# Refining a minibinder against a nucleotidyltransferase

The target is a nucleotidyltransferase from an unclassified Candidatus Dependentiae organism, possibly a single domain of it: MEKIKNRQNSLEKSINSLERSVEKYKNKKFTDLNDYQEFRDSIIQRFEFTTDIFWKFISDYLKDEYSMQLDIIRPKPVLKESQNVGILSQEEHDLAIKMIESRNITSHSYNEELAEKITHEIPQYFDLIKTVFNRIKS

The starting design is an 86-residue minibinder: DDDEEGEALFEAAFAFYARQMRRARQLLEAQGGQEPYDEDDDDWLSPLELRALGEAIQADPEGAEAYIEFEGLDPEELARIRRAAQ

Backbone model:
Amino acid sequence: MEKIKNRQNSLEKSINSLERSVEKYKNKKFTDLNDYQEFRDSIIQRFEFTTDIFWKFISDYLKDEYSMQLDIIRPKPVLKESQNVGILSQEEHDLAIKMIESRNITSHSYNEELAEKITHEIPQYFDLIKTVFNRIKS
Amino acid sequence: DDDEEGEALFEAAFAFYARQMRRARQLLEAQGGQEPYDEDDDDWLSPLELRALGEAIQADPEGAEAYIEFEGLDPEELARIRRAAQ
Repeated sequence: MEKIKNRQNSLEKSINSLERSVEKYKNKKFTDLNDYQEFRDSIIQRFEFTTDIFWKFISDYLKDEYSMQLDIIRPKPVLKESQNVGILSQEEHDLAIKMIESRNITSHSYNEELAEKITHEIPQYFDLIKTVFNRIKS
Repeated sequence: DDDEEGEALFEAAFAFYARQMRRARQLLEAQGGQEPYDEDDDDWLSPLELRALGEAIQADPEGAEAYIEFEGLDPEELARIRRAAQ
């Protein structure tokens, strides 16, 4: 079984779902505060889901395309190695680290101000994920 | 590439995941709203997220199948998640 191909398909589905939420956020047509708050929780969860799959896809890509043995299978070391071999530019790596830190914040503290801040950031993280995915997917 | 089976798998996996993230948030709130963490510890799932997922897999292994398949979890990842529920 081709693990990276399955991960690629999974990531694609998750990216498409997040994309629809990002477009809805940009249109900003919500009927009331409850409607917006439900949407905000949903887009954050889609962001978390997509981010978790994204770094694993990068890890699979390094193992498969570069025959790399990765000693540390965690998001930041994997993203650093992807920069070292030229998959991510320095700018893309730095934004990806910021993205991982935002994902980690949602896991360890969560409140109204934080949810709003992260939601505003998600479109740029989405653009990063989609750009990198489209560049390296087969 | 429009894949009805793949879309159904995604929807089921995401629904399961989102439910457990909400449960993890509830556990976080019960602990005072913050969980200690090392900024250099960037594991993809927090201890409370792992616990919520592990409890859900233990309680409803059939309902968890979509998530396990969609994520492509290997036996070591699954064991790690299951240990968090113990």

The site is mostly helical. Target F49 lies among polar and charged residues, including Q45, E48 and D52, while another part of the site runs from R103 into a loop at S109 and Y110. The binder meets this surface with its helices and a long loop.

All structures and binding outcomes here are computed predictions, with no assay behind them. Each step mutates the current lead, the best design so far.

## Step 1: G72Q

G72Q is predicted to bind about as well as the starting design. Binder G72, in a loop, only grazes target K3 and R7. Glutamine adds a hydrogen bond to the K3 backbone, apparently too peripheral to matter, and is not kept.

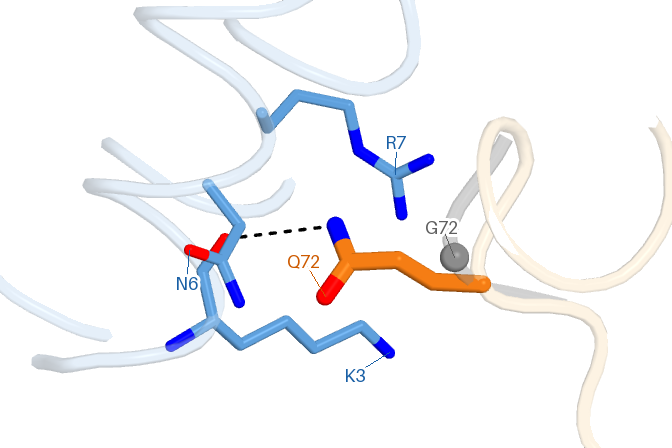
G72Q near target K3, N6 and R7, with the old side chain gray, the new one orange and target residues blue. Dashes in these pictures mark polar contacts in a single prediction; the description keeps to bonds found in a majority of the models.

## Step 2: F70I

Versus the current lead, F70I is probably an equally good binder. In helix 3, F70 rests against target S10, F49 and I53. Isoleucine keeps only the F49 packing and the backbone hydrogen bond to S10, which seems to suffice. F70 stays.

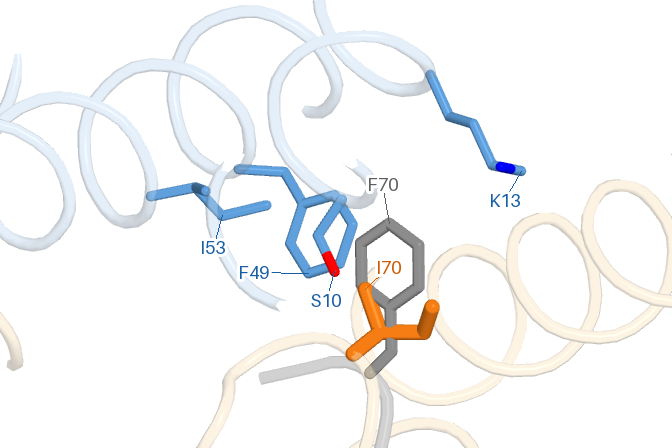
F70I with target S10, K13, F49 and I53.

## Step 3: R22Y

If R22Y is tested, it should come out level with the current lead. Either side chain merely brushes target Q45 from helix 1, so the lead is unchanged.

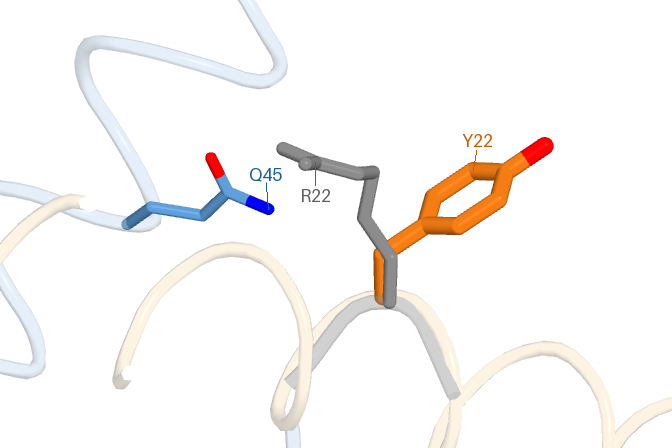
R22Y beside target Q45.

## Step 4: Y17F

The model predicts improved binding for Y17F. In helix 1, Y17 packs against target E48 and F49 and hydrogen-bonds to D52 and R103. Phenylalanine keeps the packing without those bonds, and binder E49 also loses its hydrogen bond to target S107.

A buried hydroxyl must give up its water, and its new bonds may not repay that cost here. Y17F becomes the current lead.

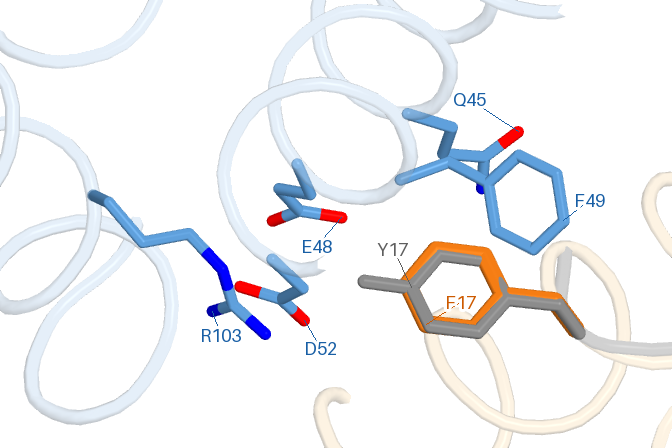
Y17F among target E48, F49, D52 and R103.

## Step 5: E35I, D42E and I57F

Together, E35I, D42E and I57F likely favor complex formation. In the long loop, I35 keeps the packing and backbone pairing that E35 has with target H108. D42 contacts target R74 and K76, whereas the longer E42 packs on H108 and hydrogen-bonds to it. Position 57, in helix 2, has no stable target contact before or after.

Elsewhere, binder L28 gains target Y110, binder W44 gains P75, and binder D41 forms a salt bridge with R74. A better-seated loop could explain the gain, but no single mutation can be credited. All three are carried forward.

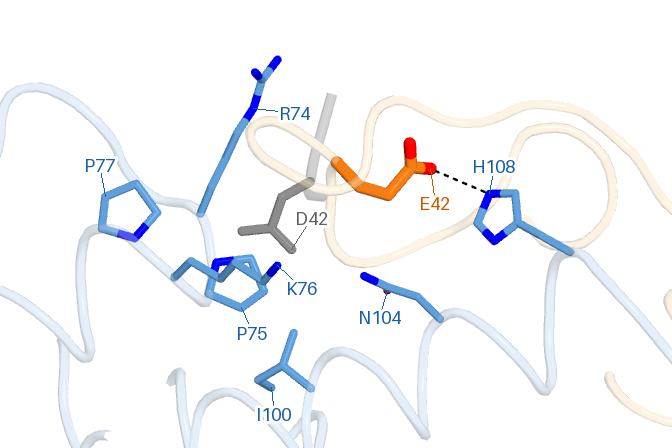
D42E with target R74, K76, N104 and H108.

## Step 6: F14W, L28Q and S46P

The F14W, L28Q and S46P variant is predicted to bind far more weakly than the current lead. In helix 1, W14 keeps the contacts of F14 with target Q45, R46 and F49. Q28 hydrogen-bonds to the H108 backbone but gives up leucine's packing on S109 and Y110. In the loop, P46 adds N104 to serine's contacts with S107 and H108.

The salt bridges from binder R25 to target D41 and from binder D41 to target R74 also disappear. Lost hydrophobic packing, added bulk or a stiffened loop could each be responsible, and all three mutations are dropped.

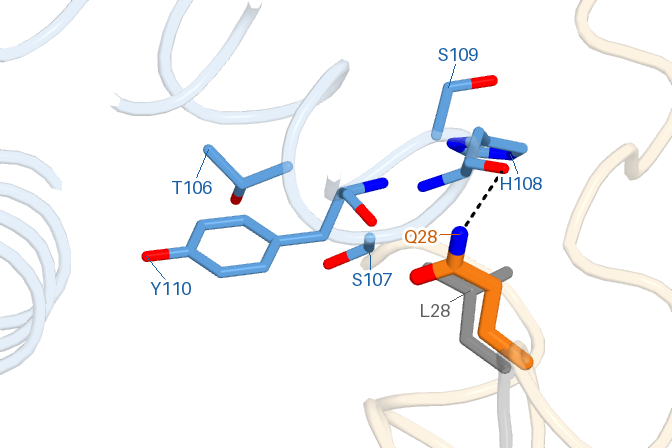
L28Q beside target H108, S109 and Y110.

## Step 7: I35K

Versus the current lead, I35K is probably the weaker binder. Isoleucine lies against target H108 and pairs with its backbone, while lysine only skims H108 and S109. Binder L28 loses Y110, and the same salt bridges break as in step 6.

Both glutamate and isoleucine support the backbone pairing, so the lesson seems to concern holding the loop in place more than hydrophobicity alone. I35 stays.

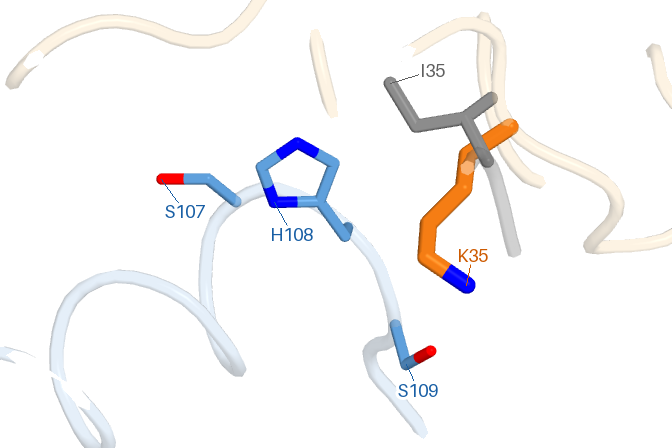
I35K near target S107, H108 and S109.

## Step 8: D40E

D40E should come out even with the current lead. Neither acid makes a lasting target contact from this loop position, and the mutation is set aside.

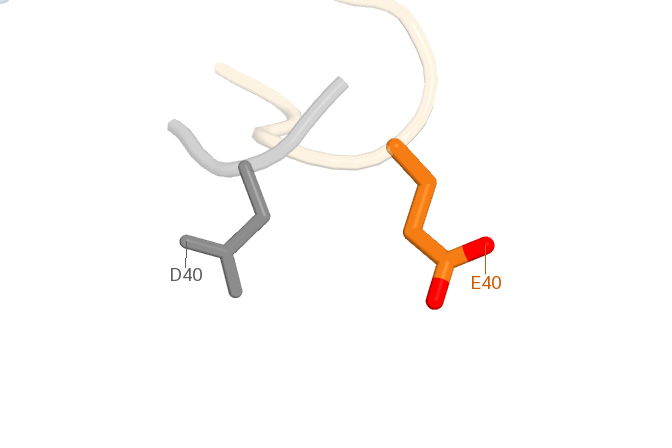
D40E, with the old binder overlaid on the new pose and no target residue near enough to draw.

## Step 9: F10M

Modelled binding is essentially unaltered by F10M. In helix 1, F10 packs on target K13, S14, S17 and F49, and methionine retains only K13 and S17. Binder A13 now reaches F49 and binder E11 pairs with target R46, which may compensate. The lead keeps F10.

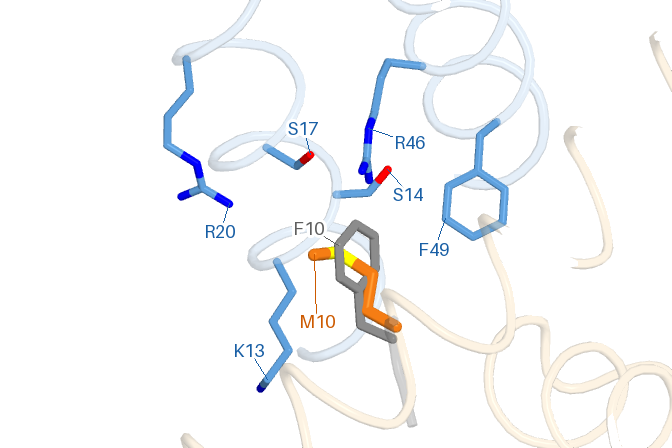
F10M with target K13, S14, S17 and F49.

## Step 10: F17L

F17L likely disfavors complex formation, and by a wide margin. Leucine still meets target F49 but loses the ring's contact with E48, and the backbone of binder A18 loses its hydrogen bond to Q45. Hydrophobicity alone appears insufficient, and F17 stays.

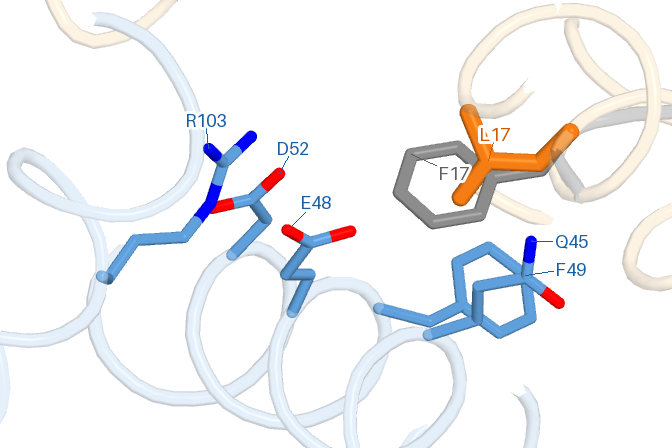
F17L among target Q45, E48 and F49.

## Step 11: F17I

F17I is predicted to bind much more weakly than the current lead. Like leucine, isoleucine touches target F49 but misses E48. Since tyrosine and phenylalanine both span these residues, the site probably needs a flat ring's reach. F17 is retained.

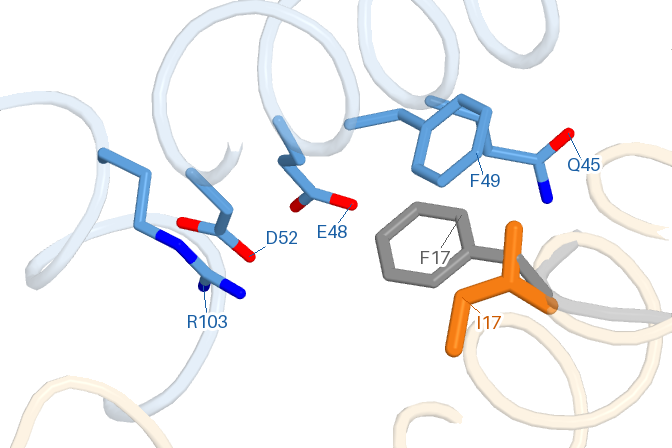
F17I among target Q45, E48 and F49.

## Step 12: D74E

The D74E variant is probably as good a binder as the current lead. Loop residue D74 has no persistent contact in this lead, while glutamate reaches target K3 to form a salt bridge. Such pairs often add little when exposed to water, and this one is not adopted.

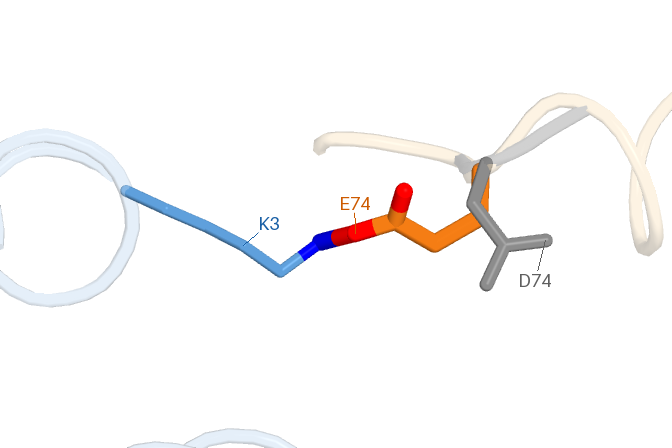
D74E beside target K3.

## Step 13: F10I, A13G and Y37W

If F10I, A13G and Y37W are tested together, they should fall behind the current lead. I10 loses target S17, G13 remains marginal to F49 as alanine is, and W37 in the loop keeps H108 but loses N104. Thinner packing may contribute, as may glycine's tendency to destabilize helices, but the effects cannot be separated. None is kept.

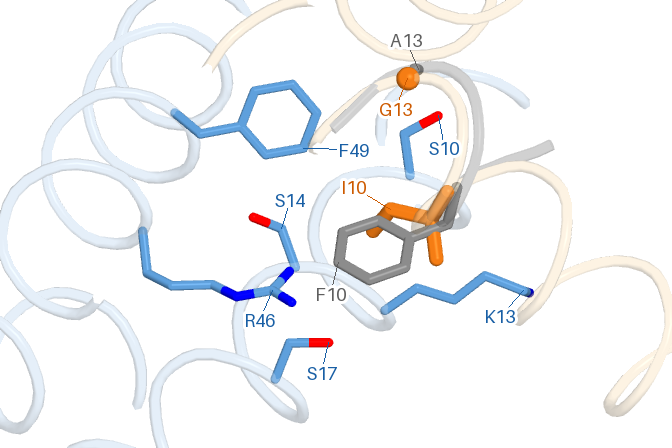
F10I and A13G with target K13, S14, S17 and F49.

## Step 14: D3E

The model predicts little change in binding for D3E. At the start of helix 1, D3 forms a salt bridge with target K13, which glutamate hardly reaches. The bridge seems dispensable, and the lead is unchanged.

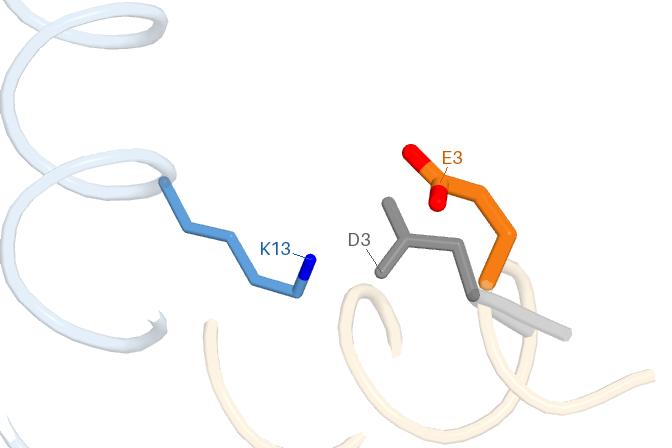
D3E beside target K13.

## Step 15: F10W

F10W likely disfavors complex formation. Tryptophan touches the same target residues as phenylalanine (K13, S14, S17 and F49), so the contacts do not explain the loss. Given that methionine is tolerated, the larger ring may simply fit poorly. F10 stays.

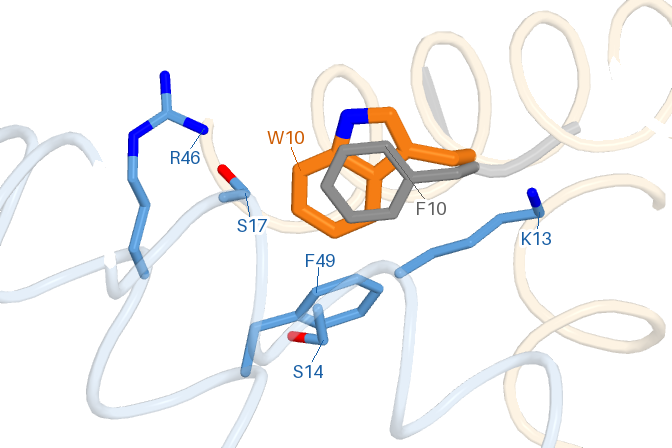
F10W with target K13, S14, S17 and F49.

## Step 16: E49H

E49H is predicted to bind more weakly than the current lead. In helix 2, E49 forms a salt bridge with target R103 and packs on S107, though it sits near the like-charged E48. Histidine avoids that repulsion and hydrogen-bonds to S107, but loses the bridge. The salt bridges to target D41 and R74 also vanish. The negative charge appears worth its cost, and E49 stays.

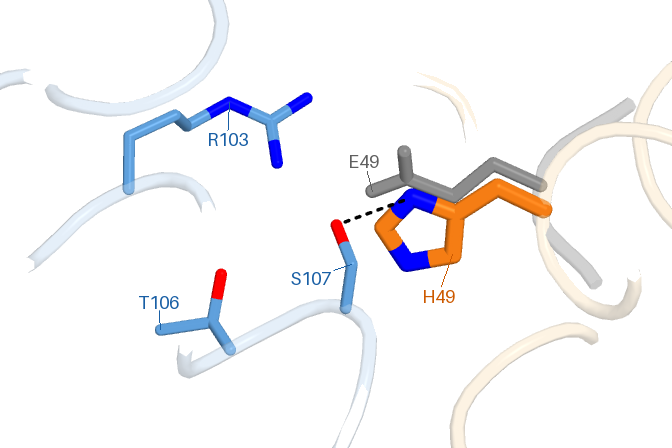
E49H near target R103, T106 and S107.

## Step 17: E7Q

Versus the current lead, E7Q is probably an equivalent binder. Both side chains lie against target K13 from helix 1, suggesting that this contact does not depend on charge. The mutation is not kept.

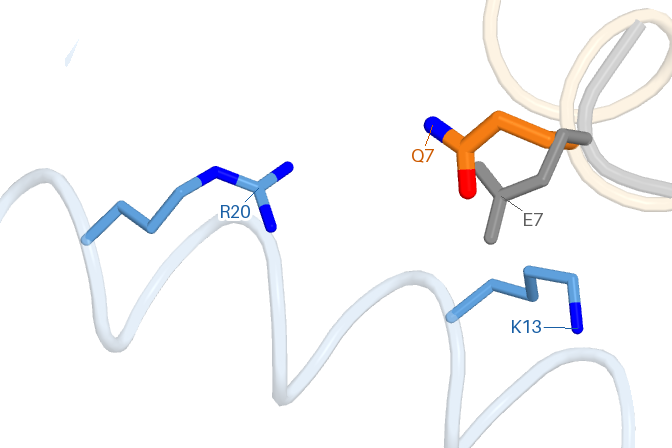
E7Q with target K13 and R20.

## The final design

The best design carries Y17F, E35I, D42E and I57F. It is predicted to bind better than the starting design, with a confidently modelled interface.

Its sequence is: DDDEEGEALFEAAFAFFARQMRRARQLLEAQGGQIPYDEDDEDWLSPLELRALGEAFQADPEGAEAYIEFEGLDPEELARIRRAAQ

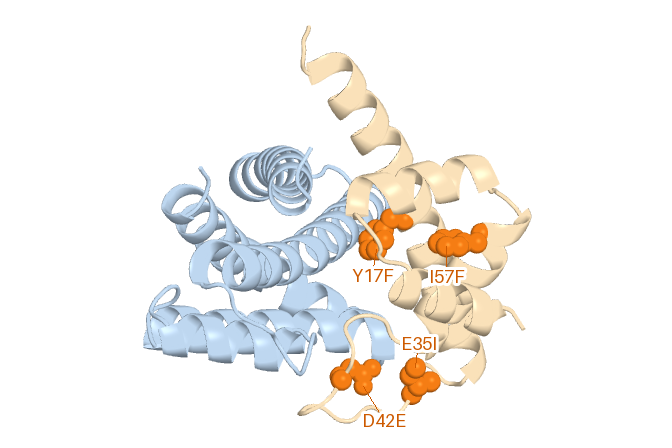
The final complex, with the target pale blue, the binder pale orange and side chains that differ from the start shown as orange spheres.

## What this target wants

The predictions favor a hydrophobic cluster around target F49, formed by binder F10, F14, F17, Y67 and F70. Position 17 is especially selective: phenylalanine beats tyrosine, and leucine or isoleucine costs a great deal. Position 10 accepts phenylalanine or methionine but disfavors tryptophan, and position 70 tolerates isoleucine.

Around target H108, the favored design packs L28, I35, Y37, E42 and S46 against the surface, with position 35 paired backbone to backbone. Lysine at 35 is best avoided. Binder W44 covers target W55 and P75, though it is never varied here.

Among charged residues, the predictions favor glutamate over histidine at binder position 49, opposite target R103. The salt bridges to target D41 and R74 disappear in several variants predicted to be weaker, so they seem worth preserving. Swaps at the margins, at binder positions 3, 7, 22, 40, 72 and 74, make little predicted difference, even when they add a polar contact.